The target is an ArsR family transcriptional regulator from Hyphomicrobiales.

Target sequence: MSPLESSRQAPADAALLFAALGDTTRLEIVSRLADGRPRSIAQLTEGLALTRQGVAKHLTVLERAGVVASRRVGREHRFAVRPEAIVTARRYLDRVSEQWDDALWRLKSFVEV

Starting antibody Fv, with VH and VL each numbered sequentially: VH: DVQLQESGPSLVKPSQTLSLTCSVTGDPDLAWYLSWIRKFPGNRLEYMGYVFTDDLENYNPSLKSRISITRDTSKNQYYLDLNSVTTEDTATYYCANVWLEYWGQGTLVTVSA VL: DIVLTQSPATLSVTPGNSVSLSCRASQSVYKVLHWYQQKSHESPRLLIKFASTLQSGIPSRFSGSGSGTDFTLSINSVETEDFGMYFCQQSDPNTRTFGGGTKLEIK

Predicted complex (target, then binder):
Amino acid sequence: MSPLESSRQAPADAALLFAALGDTTRLEIVSRLADGRPRSIAQLTEGLALTRQGVAKHLTVLERAGVVASRRVGREHRFAVRPEAIVTARRYLDRVSEQWDDALWRLKSFVEV
Amino acid sequence: DVQLQESGPSLVKPSQTLSLTCSVTGDPDLAWYLSWIRKFPGNRLEYMGYVFTDDLENYNPSLKSRISITRDTSKNQYYLDLNSVTTEDTATYYCANVWLEYWGQGTLVTVSA
Amino acid sequence: DIVLTQSPATLSVTPGNSVSLSCRASQSVYKVLHWYQQKSHESPRLLIKFASTLQSGIPSRFSGSGSGTDFTLSINSVETEDFGMYFCQQSDPNTRTFGGGTKLEIK
């Protein structure tokens, strides 16, 4: 059961996800993909101080981390954000924010006498 | 800026396969990940699943043994096959992008002897 | 599976009054909860995403709040065009489910 699930469609682990996003260029690439539209390497390279080969290298890191997926369309590969990556990131940030709110509420209650 | 249109039979007999087509016109990049949703009599909505590539699909676990969502990128068409239908599969079927922002008009499929 | 329970099932309101619709999840969905409107003979329309973010093109009289298990859709000063069905929907990495809906009708 678990090996089959882990070999297909496994969502990105939050640690791997955020590690892959820990780079200024990869954050910019993901930002360009955030609207859900697929884009080619050429499109993602426009306005970056990198070659297409350099951008392709970053996309490989993002794909291995489960942040993006690629599909061949005609002669080019196009990349899009994986829906599961968006959900994983949002759930983690919401959970931490919720825990922080609880801690602040307890602190507020303790200080206000 | 994207148009989604479901088509297929309106009547299917029990034990047969329900097969529907979603045609994408306009900007196909807005429906890069394509989902199917159905609405039963009584206004209950059920998310059925989506497809991205041959290796990347996500199906509702309750339908996993009977459902297939496939695509033909050369025609900008996506397909739903639901095997072994019963009268409980009578519903209005919608295609939509994975973010559920753009929806087709829906097509009513009745499963009846 | 995560069950979303919407209440009330039907809500009658006079245009101009304000209403609140409830959606409760069987377990925390954090803020990954969305609201849809469906009028008769139309497809569902996204209103609110991620609990509180208003979708582009949706009137500001609609708002959403909540996190975890309890969520609210508010309509300030209901207009005649607002009558119809309202659904909440959650997304987690493995599943997407809808609530049973609330019918908003004229009083």

All structures and outcomes described here are computational predictions, and none has been tested by experiment.

The first variant mutates VH Leu30 to Ile and VL Tyr30 to Arg. The leucine rests against target Arg37, while the tyrosine lies along target Arg91, Asp94 and Arg95. The pair is computed to be unfavorable, so the starting design remains the parent. No reliable binding pose emerges. An arginine facing Arg91 and Arg95 could be repelled by them, although the effects of the two mutations cannot be separated.

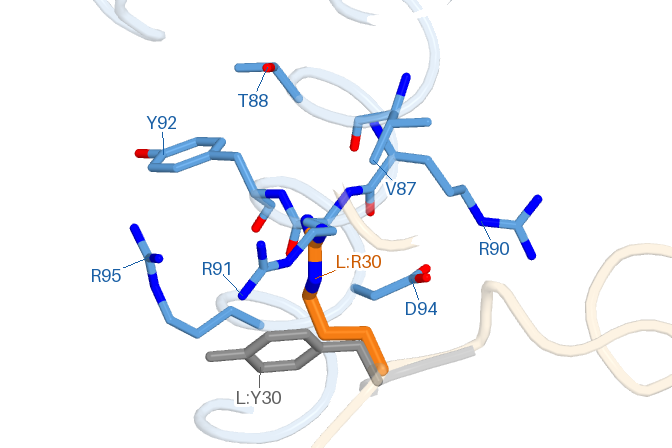
VL Tyr30 to Arg near target Arg91, Asp94 and Arg95, with the variant laid onto the parent's pose, the old side chain gray, the new one orange and target residues blue. Throughout, dashed lines are the polar contacts of just the one model drawn; the discussion ignores those that don't recur across predictions.

The next variant combines VH Phe52 to Val with VL Asp92 to Thr. The phenylalanine covers target Ala69 and Ser70 and hydrogen bonds through its backbone to target Arg71, whereas the aspartate only grazes target Val87 and Arg91. This combination is computed to be strongly favorable and becomes the parent. VH Val52 keeps the backbone bond and meets target Arg82, while VL Thr92 stays peripheral. VH Trp32 and Val51 gain backbone hydrogen bonds to target Arg71, and VH Asp29 moves its salt bridge from target Arg78 to Arg37. The smaller residue may let CDR-H2 settle closer to the target strand, though both mutations could contribute.

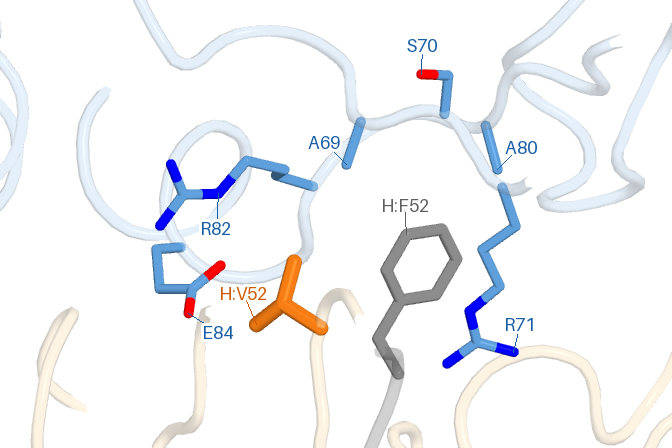
VH Phe52 to Val beside target Ala69, Ser70, Arg71 and Arg82.

VH Leu56, which contacts target Arg8, is then mutated to Trp, and VL Val32, which contacts target Arg90, to Asp. The computed effect is strongly unfavorable, and the parent is kept. The model cannot place this variant with confidence. Aspartate might seem a natural partner for arginine, but a charge is costly to bury where valine made a nonpolar contact. The bulk of the tryptophan is another possible cause.

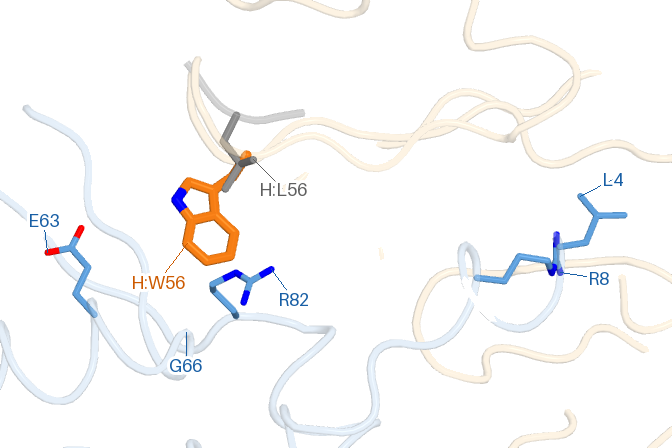
VH Leu56 to Trp near target Arg8, Glu63 and Arg82.

A single mutation, VL Phe50 to Leu, replaces the CDR-L2 ring that lies against target Arg90. It is computed to be highly unfavorable and is dropped. No dependable pose remains. An aromatic face can stack on the flat, charged end of arginine, and leucine, although also hydrophobic, probably cannot supply that interaction.

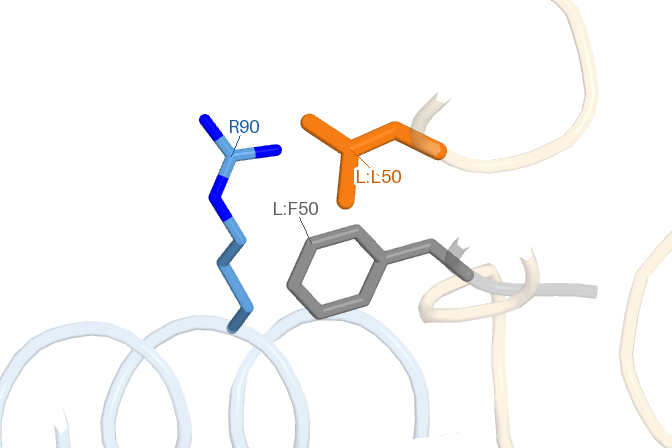
VL Phe50 to Leu next to target Arg90.

VH Asp54 to Glu lengthens a CDR-H2 side chain that has no stable contact with the target. The mutation is computed to be favorable and is carried forward. The glutamate makes no persistent contact in this model either, so the contacts do not explain the gain.

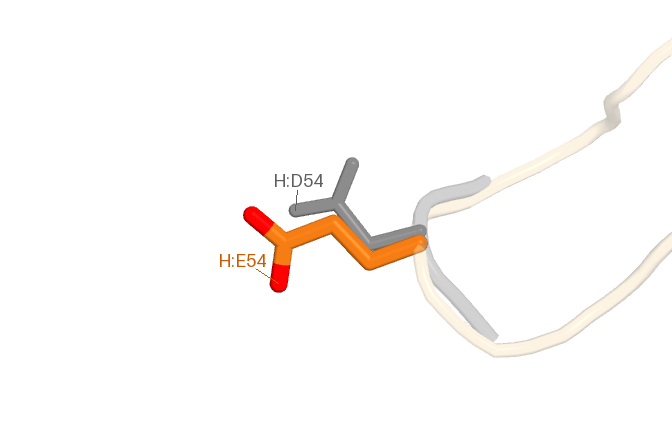
VH Asp54 to Glu, with no target residue close enough to be drawn.

The following variant pairs VH Pro28 to Ile with VH Thr53 to Asn. The proline has no regular partner on the target, and the threonine only brushes target Ala69 and Ser70. Together the mutations are computed to be favorable, and both enter the parent. VH Asn53 hydrogen bonds to the backbone of target Ser70, while VH Ile28 remains out of contact and VH Asp29 loses its salt bridge to target Arg37. An amide suits the exposed backbone of a strand, which makes the new bond a plausible cause, but removing the proline could also matter.

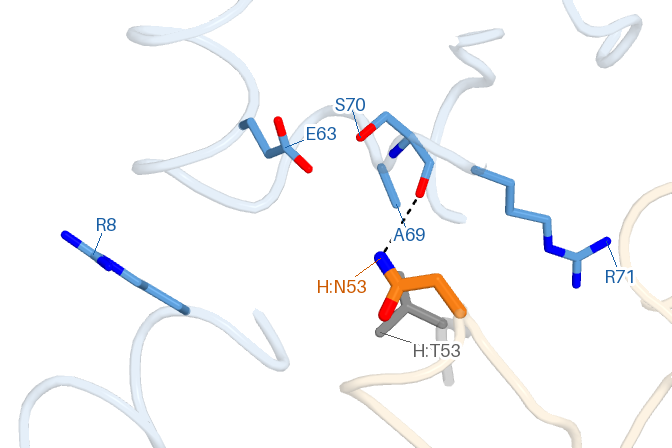
VH Thr53 to Asn beside target Ala69, Ser70 and Arg71.

Two charges are next introduced into CDR-H1, by VH Leu30 to Arg and VH Trp32 to Asp. The leucine contacts target Arg37. The tryptophan nestles among target Pro38, Arg71, Val73 and Arg78, with a backbone hydrogen bond to that Arg71. Computed to be strongly unfavorable, the pair is discarded. The variant has no well-defined pose. Aspartate presumably cannot fill the space left by the indole, and the new arginine would face a like charge in target Arg37.

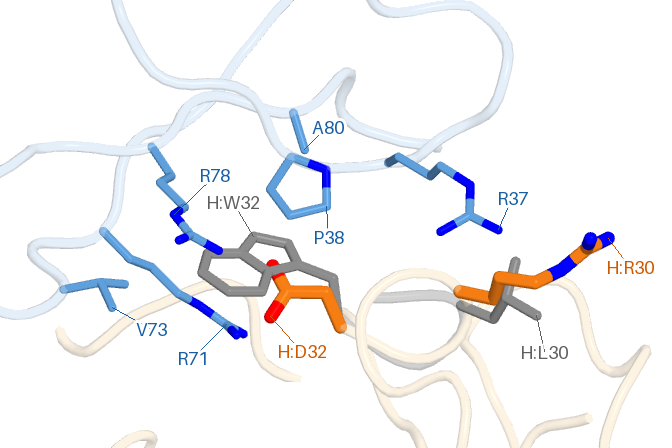
VH Trp32 to Asp and VH Leu30 to Arg near target Arg37, Pro38, Arg71, Val73 and Arg78, with the variant laid onto the parent's pose.

VH Leu56 to Tyr is tested alone, at a position that in the current parent only skims target Arg8, Gln9 and Arg82. The result is computed to be unfavorable, and leucine is retained. The tyrosine does lie against target Arg82, so added contact is not enough. A large ring may fit poorly here, which would also agree with the earlier tryptophan variant.

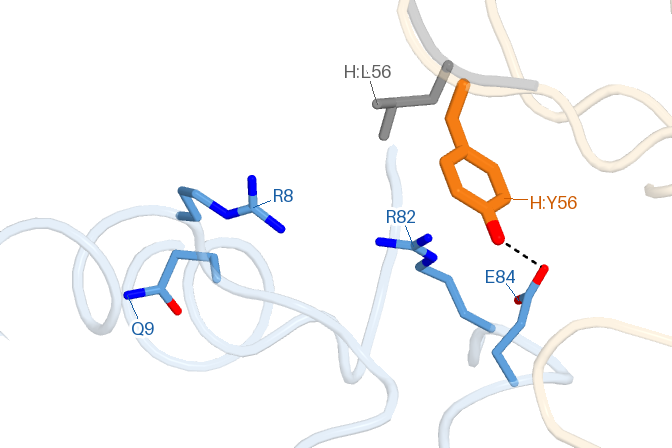
VH Leu56 to Tyr near target Arg8, Gln9, Arg82 and Glu84.

VH Val52 to Phe restores the starting residue where valine contacts target Arg82 and makes a backbone hydrogen bond to target Arg71. The reversion is computed to be strongly unfavorable, so valine stays. The ring returns to target Ala69, and VH positions 51 and 52 both lose their backbone bonds to target Arg71. New contacts from VH Trp32 to target Ala80 and from VH Tyr33 to the backbone of target Val81 do not compensate. This isolated mutation supports the inference that a compact residue lets the loop reach the strand.

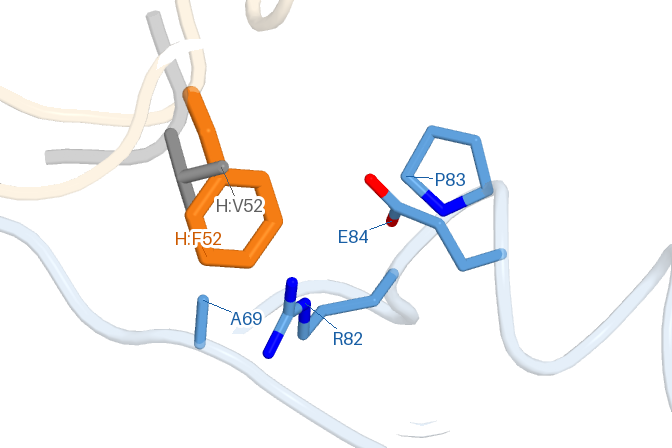
VH Val52 to Phe near target Ala69, Arg82, Pro83 and Glu84.

Another variant joins VH Leu56 to Ile with VL Pro93 to Ala. The leucine is in marginal contact with target Arg8, Gln9 and Arg82, and the proline sits against target Val87 and Thr88. The combination is computed to be unfavorable and is not kept. VH Ile56 meets target Arg82, but VL Ala93 merely grazes target Glu84. VL Arg96 gains a salt bridge to that glutamate, while VH Leu30, VH Tyr50 and VL Val32 lose close contacts. Removing the proline may loosen CDR-L3 and shift the fit against the helix.

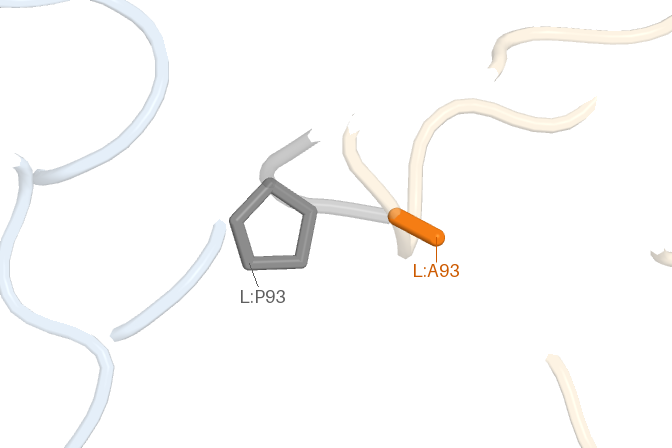
VL Pro93 to Ala, with the parent laid onto the variant's pose and no target residue close enough to be drawn.

VH Leu100 to Phe is then combined with VL Tyr30 to Gly. The leucine makes no lasting target contact, whereas the tyrosine spans target Arg91, Asp94 and Arg95. This variant is computed to be favorable and takes over as parent. VH Phe100 also stays clear of the target, and VL Gly30 retains only a faint contact with target Asp94, but VL Ser28 gains a backbone hydrogen bond to target Arg91. Glycine may allow CDR-L1 to approach the helix differently, or the phenylalanine may act within the antibody. In either case, the tyrosine's broad contact is dispensable in this background.

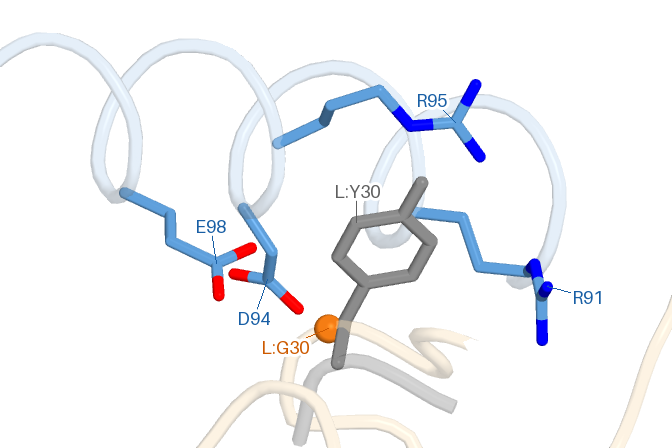
VL Tyr30 to Gly facing target Arg91, Asp94, Arg95 and Glu98.

Two tryptophans are replaced together, by VH Trp32 to Tyr and VH Trp99 to Leu. The former occupies the site formed by target Pro38, Arg71, Val73 and Arg78, and the latter covers target Pro83 and Ile86. Their replacement is computed to be highly unfavorable, leaving the parent unchanged. VH Tyr32 still reaches target Pro38 and Arg71 and hydrogen bonds to the target backbone, but it misses Val73. VH Leu99 has no stable contact, and VH Val51 and Val52 lose their backbone bonds to target Arg71. The smaller side chains probably leave too much nonpolar surface uncovered, although the share of each is unknown.

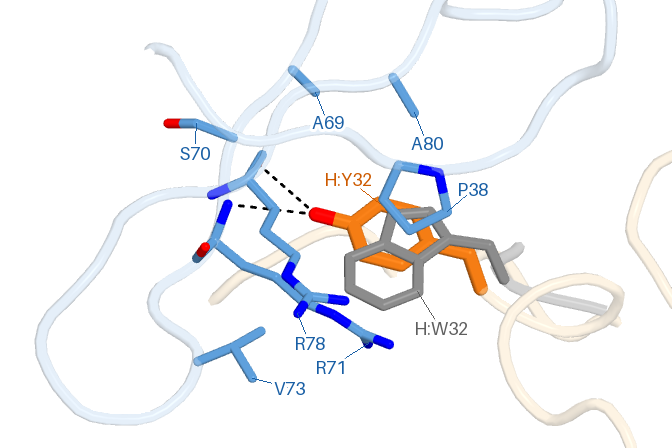
VH Trp32 to Tyr among target Pro38, Arg71, Val73, Arg78 and Ala80.

VH Asp29 to Tyr and VH Leu56 to Tyr alter residues that contact target Pro38 and Arg8, respectively. The outcome is computed to be strongly unfavorable, and neither is adopted. No convincing pose is found. Tyrosine at VH 56 was already unfavorable alone, and the other mutation may add to the cost by removing a negative charge near target Arg37 and Arg78.

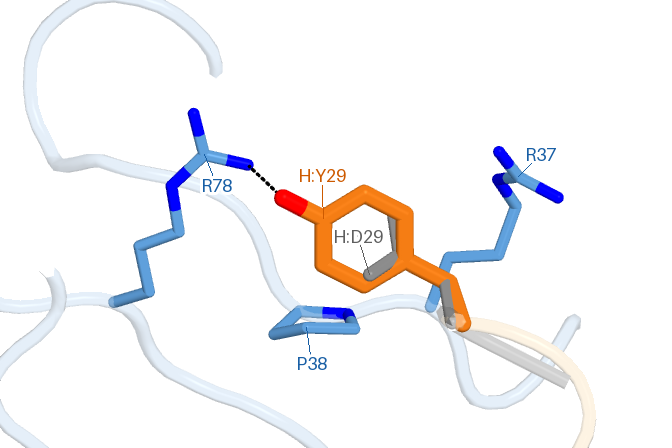
VH Asp29 to Tyr near target Arg37, Pro38 and Arg78.

VH Leu56 to Ile appears again, now with VL Ser28 to Asn. The leucine contacts target Arg8, while the serine hydrogen bonds to target Glu98 and, through its backbone, to target Arg91. The pair is computed to be roughly neutral, so the parent stands. VL Asn28 preserves both bonds, and VH Ile56 lightly touches target Arg82. Both substitutions seem tolerated, which suggests that VL Pro93 to Ala was the costlier part of the earlier variant containing VH Ile56.

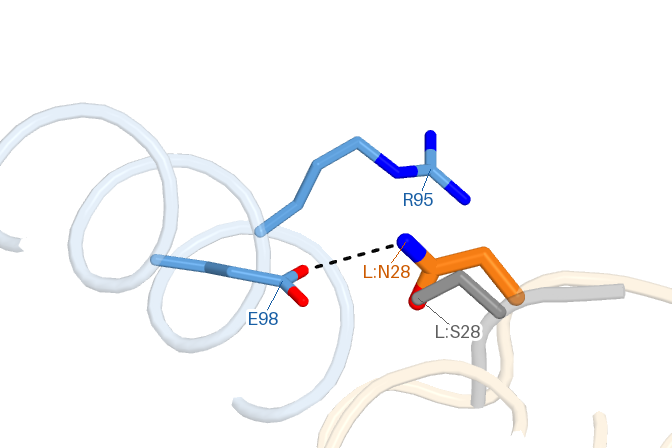
VL Ser28 to Asn near target Arg95 and Glu98.

A further variant carries VH Leu30 to Ile and VH Tyr50 to Leu. The leucine lies against target Arg37, and the tyrosine rests on target Pro83 and Glu84 while hydrogen bonding to the glutamate. These mutations are computed to be strongly unfavorable and are set aside. VH Ile30 scarcely reaches target Arg37, and VH Leu50 has no persistent contact. Hydrogen bonds from VH Glu54 to the target Arg72 backbone and from VH Tyr78 to target Arg71 also disappear. Leucine lacks both the reach and the hydroxyl of tyrosine, which likely accounts for part of the loss.

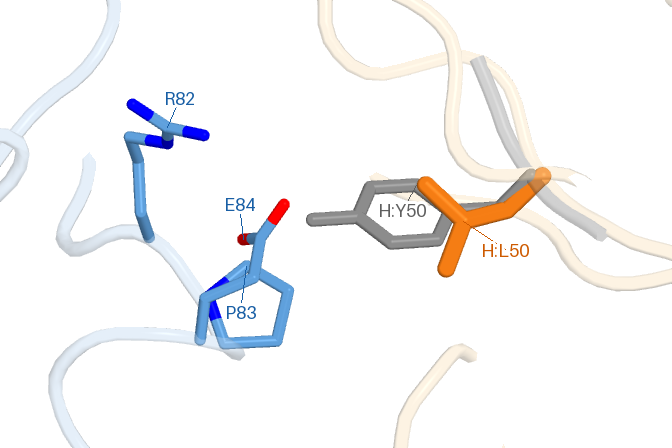
VH Tyr50 to Leu beside target Arg82, Pro83 and Glu84.

The same positions receive polar residues in VH Leu30 to Asp and VH Tyr50 to Ser, replacing the side chains that meet target Arg37 and target Pro83 and Glu84, respectively. This pair too is computed to be strongly unfavorable, and the parent is retained. VH Asp30 forms a salt bridge with target Arg37, but VH Ser50 makes no stable contact. VH Trp32 loses its backbone bond to target Arg71, and VH Tyr33 lets go of target Ala80. Serine's hydroxyl is probably too close to the main chain to stand in for tyrosine's, and the new salt bridge does not rescue the variant.

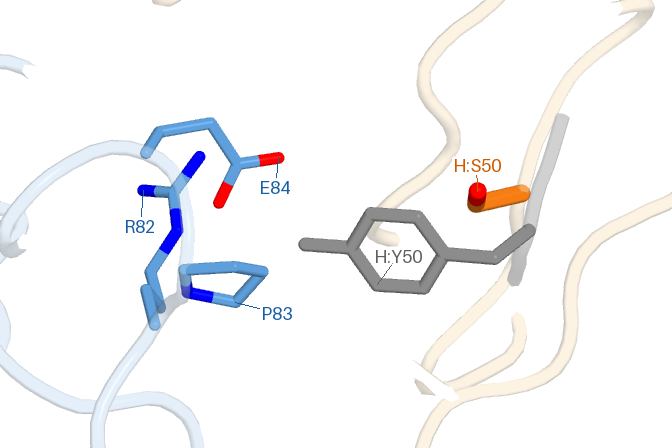
VH Tyr50 to Ser beside target Arg82, Pro83 and Glu84.

The best design is therefore the parent established by VH Leu100 to Phe and VL Tyr30 to Gly. It also carries VH Pro28 to Ile, Phe52 to Val, Thr53 to Asn and Asp54 to Glu, together with VL Asp92 to Thr. Its interface is confidently modelled and is computed to be far more favorable than that of the starting design.

Final sequence: VH: DVQLQESGPSLVKPSQTLSLTCSVTGDIDLAWYLSWIRKFPGNRLEYMGYVVNEDLENYNPSLKSRISITRDTSKNQYYLDLNSVTTEDTATYYCANVWFEYWGQGTLVTVSA VL: DIVLTQSPATLSVTPGNSVSLSCRASQSVGKVLHWYQQKSHESPRLLIKFASTLQSGIPSRFSGSGSGTDFTLSINSVETEDFGMYFCQQSTPNTRTFGGGTKLEIK

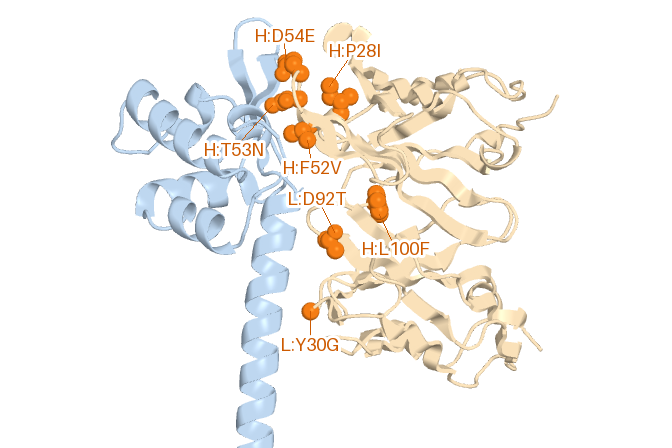
The final complex, with the target pale blue, the binder pale orange and the side chains that differ from the start shown as orange spheres.

The predictions favor a binder that follows the target strand around Arg71 closely and covers the neighboring helix with aromatic side chains. Along the strand, compact VH Val52 permits backbone hydrogen bonding, with polar VH Asn53 and Glu54 reaching the target backbone at Ser70 and Arg72. VH Trp32 fills the site between target Pro38 and Val73, while VH Asp27 and Leu30 attend to target Arg37. On the helix, the preferred arrangement places VH Tyr50 at target Pro83 and Glu84, VH Trp99 at Pro83 and Ile86, VL Pro93 at Val87, and VL Phe50 and Val32 at Arg90. A small polar residue at VL 28 and glycine at VL 30 suit the stretch from target Arg91 to Glu98.

Single mutations give the clearest predicted warnings, against phenylalanine at VH 52, tyrosine at VH 56 and leucine in place of the ring at VL 50. Paired mutations further argue against shrinking VH Trp32, Tyr50 or Trp99, and against placing arginine opposite the target's own arginines. Although this surface is rich in positive charge, the variants that trade a hydrophobic contact for aspartate are computed to be strongly unfavorable, so the models favor preserving close fit and backbone hydrogen bonds over adding opposite charges.